# Shaping a nanobody against a response regulator receiver domain

The target is a bacterial protein containing a response regulator receiver domain. The site spans two helices, which offer leucines and alanines bordered by charged residues, and the adjoining loops.

Target sequence: MANKLPLIAVVDDEEAICRALKRLIVASHLDVATFPSGQAFLDSLQATRPDCLVLDLHMPGLSGLDVLRALTDAGQRIPAIIITGRDEPASRALCLAAGALAYLPKPLDQAKLLRTIGEAVSDVSGHVE

Starting nanobody: EVQLLESGGGEVQPGGSLRLSCAASGFNLRYYFMSWYRQAPGKQREWVSIISTRGPTVYAESVKGRFTISRDNAKNTLYLQMSSLRAEDTAVYYCARVDILKGDESDNEYRLYWGQGTLVTVKP

A model of the two together, with the target as the first chain:
Amino acid sequence: MANKLPLIAVVDDEEAICRALKRLIVASHLDVATFPSGQAFLDSLQATRPDCLVLDLHMPGLSGLDVLRALTDAGQRIPAIIITGRDEPASRALCLAAGALAYLPKPLDQAKLLRTIGEAVSDVSGHVE
Amino acid sequence: EVQLLESGGGEVQPGGSLRLSCAASGFNLRYYFMSWYRQAPGKQREWVSIISTRGPTVYAESVKGRFTISRDNAKNTLYLQMSSLRAEDTAVYYCARVDILKGDESDNEYRLYWGQGTLVTVKP
Repeated sequence: MANKLPLIAVVDDEEAICRALKRLIVASHLDVATFPSGQAFLDSLQATRPDCLVLDLHMPGLSGLDVLRALTDAGQRIPAIIITGRDEPASRALCLAAGALAYLPKPLDQAKLLRTIGEAVSDVSGHVE
Repeated sequence: EVQLLESGGGEVQPGGSLRLSCAASGFNLRYYFMSWYRQAPGKQREWVSIISTRGPTVYAESVKGRFTISRDNAKNTLYLQMSSLRAEDTAVYYCARVDILKGDESDNEYRLYWGQGTLVTVKP
């Protein structure tokens, strides 16, 4: 089995969020790519497939739900962690039904985010079809 | 005209079972995420379950293992099979269609279209 570092994609239209998450993820010995929009991320899949996706829910253009729907429609099995500044019970349920692995409100608990990423990449290496 | 009509509510003893139906008209149920909500007396409406277009389902923790959401696309009908009913399940149950909205032009990522509700009473 390959032992390369897992690649984490971060999709958020706020540049400051992408920078902060990149620093956190790199410091945790993981590879990271950041994307300023859902469309930029979806376009990147032609060349690179991440092991885990950290995805903002509320974005201009394609929302996080739009991205989740697009991944499902294309048959892509990328564990996705939704992050959101607007936490609602129905939004959580909808994201999970759309295929999200987890749903984390902002401001992010760094330890919880890293733990959730760790779980996501372990599932990919172990038992996920 | 889009309509959602719930039925199957009624009175039941604790531990009993009911099957709720939601007949959809004016749209094709197969193309939408569908959900059930409930509202107990004096409480806010709360999410119960959701089913995606491709089959995955999610349940509120309070009903997991006791309730099953399903759909019959040929009959254009959503179902909620309820078992092991408890007093706290007493509520008006609502079917809802989930409209996922495009970004930029809305402050919300989705919108719910509600049915009229059906009352479930679990006797003490």

Numbering runs sequentially along each chain and follows no antibody scheme. All structures and binding changes here come from computer prediction, with no laboratory measurement. Each variant is made from, and compared with, the best design so far, called the working design.

## Arginine in place of Gly103

Predicted binding is weaker with arginine at this CDR3 position. Gly103 forms a backbone-to-backbone hydrogen bond with target Gly61, an approach that glycine's small size and flexibility may allow. The variant cannot be placed reliably on the target, so this explanation is tentative.

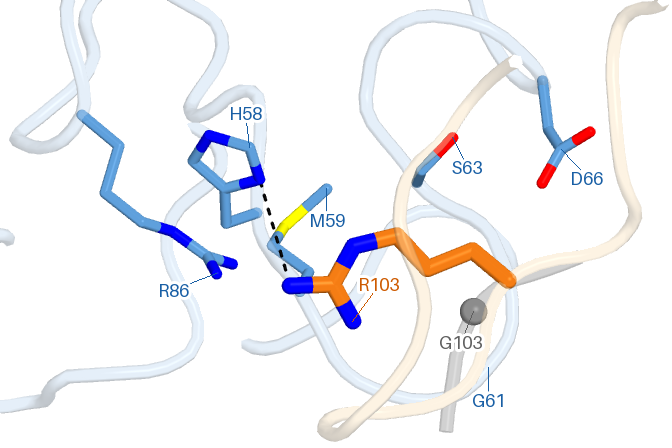
Arginine in place of Gly103 near target Gly61 and Asp66, with the old side chain gray, the new one orange and target residues blue. Throughout, dashed lines are the polar contacts of just the one model drawn; only those that persist from model to model count as bonds in the text.

## Methionine in place of Val58

Methionine here in CDR2 is expected to hurt. Valine rests against Leu96 and Ala97 on a target helix, where a longer side chain may fit poorly, although the variant's own contacts are uncertain.

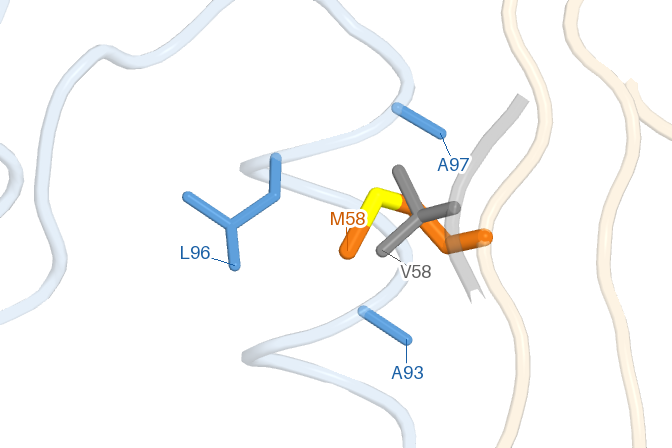
Methionine in place of Val58, beside target Ala93, Leu96 and Ala97.

## Arginine in place of Glu109

This charge reversal in CDR3 is predicted to be deleterious. Glu109 lies against target Leu57 and His58 and hydrogen-bonds to the histidine. Arginine's length or charge may disturb that arrangement, but no dependable pose emerges to show how.

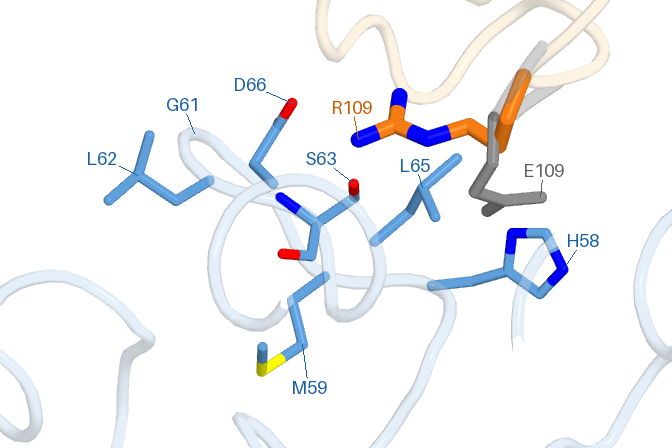
Arginine in place of Glu109, near target His58 and Leu65.

## Tryptophan, glutamine and tyrosine in place of Ile50, Gly103 and Asp104

The predicted effect of these three replacements is negative. In the working design, Ile50 of CDR2 meets target Ala93 and Leu94, while Gly103 and Asp104 hydrogen-bond to the backbone of target Gly61. All three grow bulkier, but the variant's placement is uncertain and none can be blamed individually.

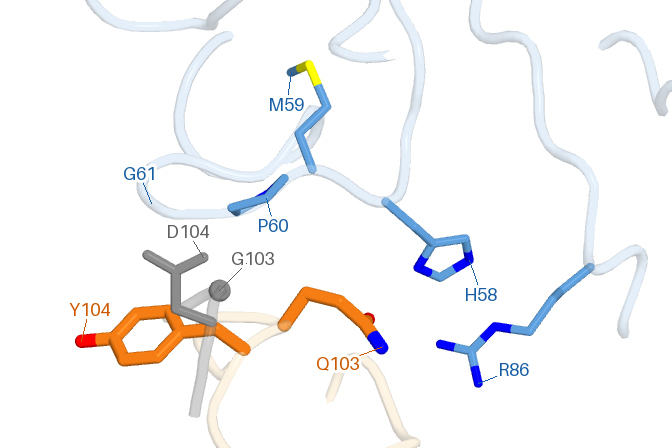
Glutamine and tyrosine in place of Gly103 and Asp104, near target Pro60 and Gly61.

## Glutamate, methionine and serine in place of Ile100, Glu109 and Tyr110

Together these CDR3 replacements weaken predicted binding. Ile100 normally contacts target Leu65 and Arg69, Glu109 meets His58, and Tyr110 covers Ser91 and Leu94. Losing nonpolar surface at binder positions 100 and 110 is a plausible cause, though the new contacts are unresolved. The starting nanobody remains the working design.

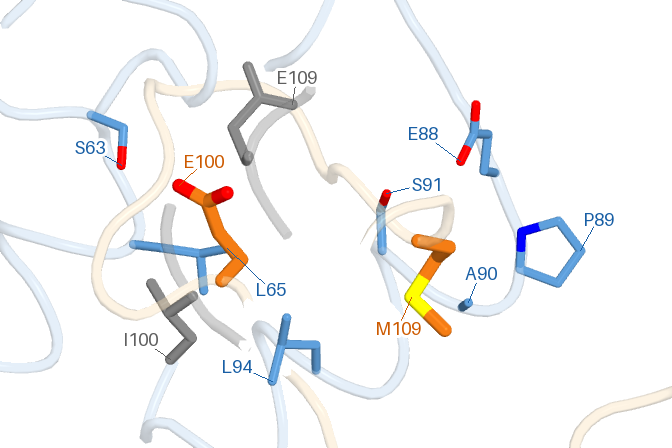
Glutamate and methionine in place of Ile100 and Glu109, overlaid on the earlier pose near target Leu65 and Ser91.

## Lysine in place of Pro56

With lysine at this CDR2 position, predicted binding is much stronger. Proline only grazes target Ala97, whereas lysine settles against it and hydrogen-bonds to the backbone of Leu96. Its reach probably suits the helix end, where carbonyl groups tend to be exposed. This variant becomes the working design.

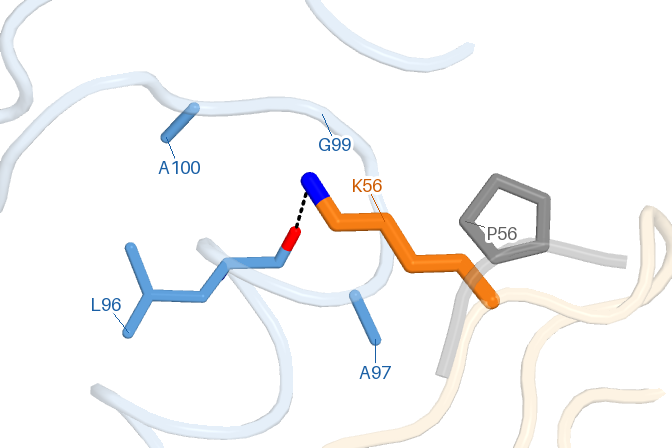
Lysine in place of Pro56, beside target Leu96 and Ala97.

## Serine in place of Lys102

Serine here in CDR3 is predicted to be neutral. Both residues merely brush target Gly61 and Asp66, suggesting that the lysine's charge contributes little. Lys102 stays.

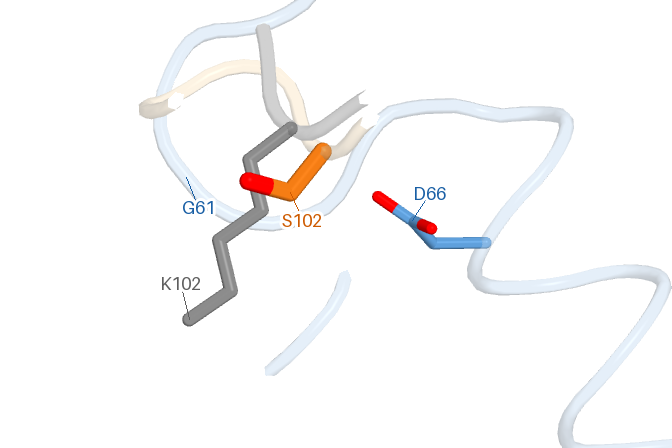
Serine in place of Lys102, near target Gly61 and Asp66.

## Isoleucine in place of Glu109

Isoleucine at position 109 is expected to help. It gives up the hydrogen bond to target His58 but stays against Leu57 and His58, while binder Tyr110 shifts from target Ser91 to Ala90. The spot appears to prefer a compact hydrophobic group to either glutamate or arginine. Ile109 is carried forward.

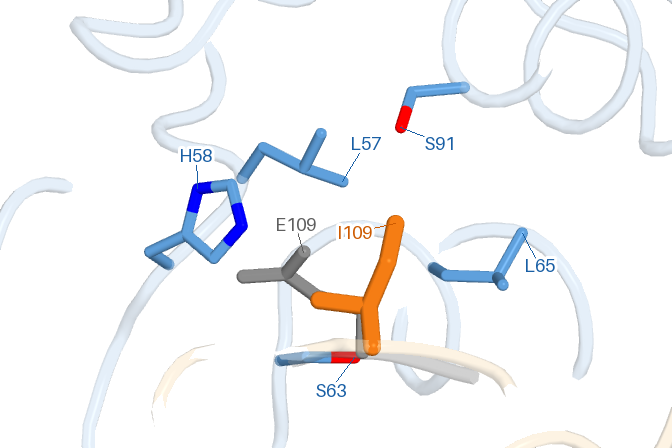
Isoleucine in place of Glu109, beside target Leu57 and His58.

## Alanine in place of Val58

The predicted effect of alanine is strongly negative. Valine now touches target Ala93, Leu96 and Ala97, but alanine reaches only Ala93. Binder Trp47 also takes over from Tyr110 against target Ala90. Since methionine is unfavorable too, this position seems to need a side chain of about valine's size.

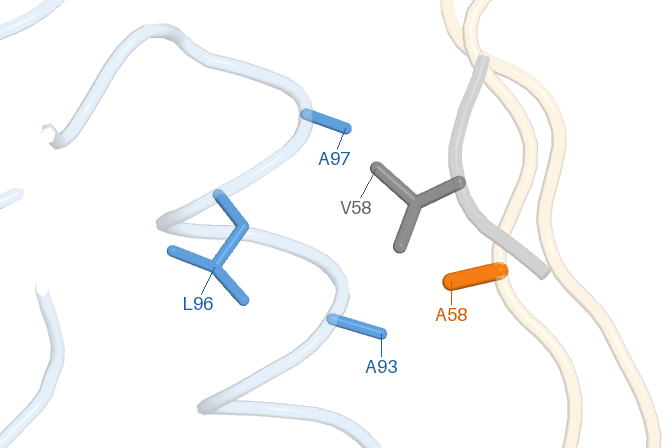
Alanine in place of Val58, facing target Ala93, Leu96 and Ala97.

## Threonine in place of Ile100

Threonine leaves predicted binding about the same. Branched like isoleucine, it preserves the contacts with target Leu65 and Arg69, and binder Phe33 gains one with Arg69. Shape may matter more here than hydrophobicity. The working design keeps Ile100.

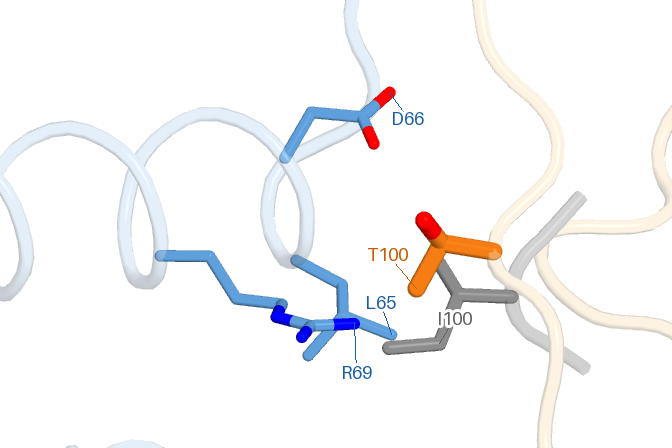
Threonine in place of Ile100, beside target Leu65 and Arg69.

## Glycine in place of Phe33

Predicted binding is far weaker with glycine at this CDR1 position. The phenyl ring covers target Leu94, Ala97 and Ala98, and without it the nanobody finds no convincing pose. The ring probably anchors the binder on this nonpolar helix face.

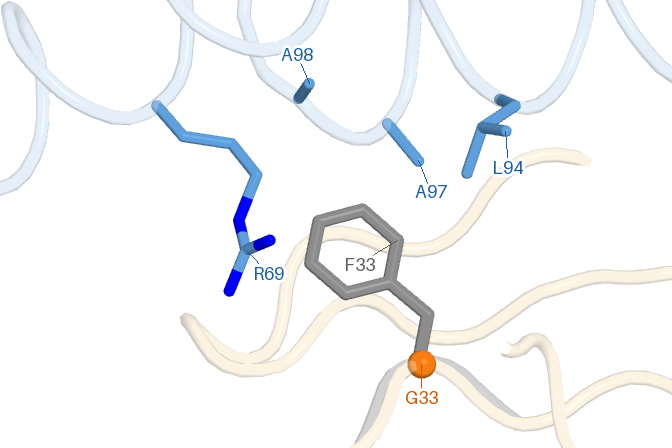
Glycine in place of Phe33, overlaid on the earlier pose near target Leu94, Ala97 and Ala98.

## Aspartate, threonine and proline in place of Thr53, Lys102 and Asp107

This combination is predicted to be beneficial. In CDR2, Asp53 forms a salt bridge with target Arg69, where threonine has no consistent partner. Thr102 remains peripheral. Pro107 keeps a backbone hydrogen bond to target Arg86 but loses aspartate's packing there and its bond to His58, while binder Asp104 regains its bond to target Gly61. The salt bridge is an appealing explanation, but no variant isolates it. All three replacements enter the working design.

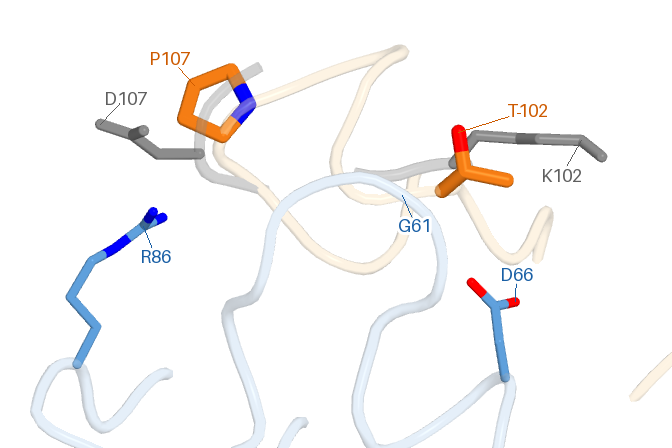
Threonine and proline in place of Lys102 and Asp107, near target Gly61, Asp66 and Arg86.

## Leucine, glutamine and histidine in place of Phe33, Leu101 and Pro107

These replacements together are expected to hurt. Leu33 only skims the helix that phenylalanine covers, and position 101 stays marginal. His107 adds a backbone hydrogen bond to target His58. Elsewhere, binder Thr102 and Ile109 gain contacts, while Asp104 loses its bond to target Gly61. The missing ring may outweigh the gains, although the effects cannot be separated.

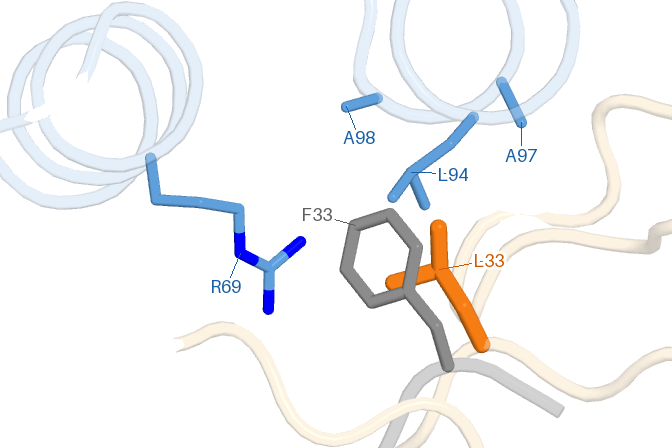
Leucine in place of Phe33, near target Arg69, Leu94, Ala97 and Ala98.

## Aspartate in place of Asn108

Aspartate at this CDR3 position has essentially no predicted effect. It turns a glancing contact with target Arg86 into a salt bridge, so the contacts alone do not explain the result. Asn108 is retained.

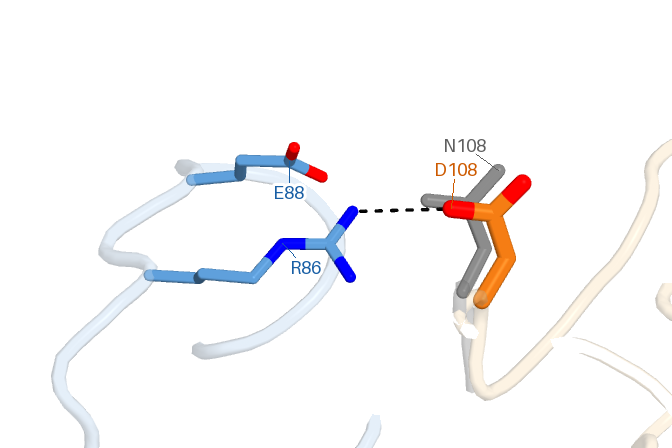
Aspartate in place of Asn108, near target Arg86 and Glu88.

## Glycine in place of Ile109

Glycine here is predicted to be highly deleterious. The packing against target Leu57 and His58 disappears, leaving only a faint touch on Leu65, and CDR3 may also loosen. A new contact between binder Phe33 and target Arg69 evidently does not compensate.

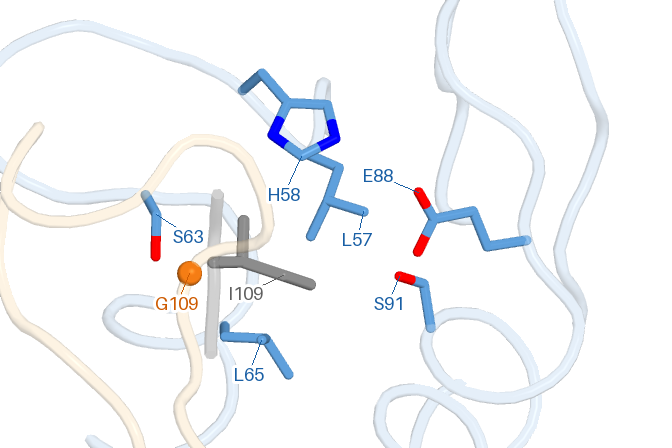
Glycine in place of Ile109, near target Leu57, His58 and Leu65.

## The resulting design and what the target favors

The best design overall carries Asp53, Lys56, Thr102, Pro107 and Ile109, and its predicted binding is much stronger than that of the starting nanobody.

Final sequence: EVQLLESGGGEVQPGGSLRLSCAASGFNLRYYFMSWYRQAPGKQREWVSIISDRGKTVYAESVKGRFTISRDNAKNTLYLQMSSLRAEDTAVYYCARVDILTGDESPNIYRLYWGQGTLVTVKP

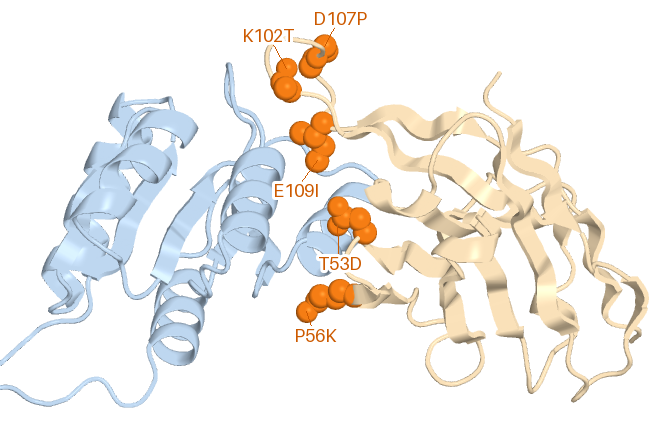
The final complex, with the target pale blue, the binder pale orange and side chains that differ from the start as orange spheres.

The predictions favor close nonpolar coverage of the target helix from Ala93 to Ala98, using an aromatic ring at binder position 33 and valine at 58, with lysine at 56 reaching the helix end. Along the target loop from Leu57 to Gly61, they favor isoleucine at binder position 109 and glycine at 103. Binder Asp53 and Arg54 complement target Arg69 and Asp73, though their individual worth is untested.

Binder positions 100, 102 and 108 appear to tolerate modest changes, and an added salt bridge does not guarantee stronger predicted binding. The changes to avoid, according to the predictions, are stripping the side chain from 33 or 109, making 58 smaller or longer, and placing arginine at 103 or 109.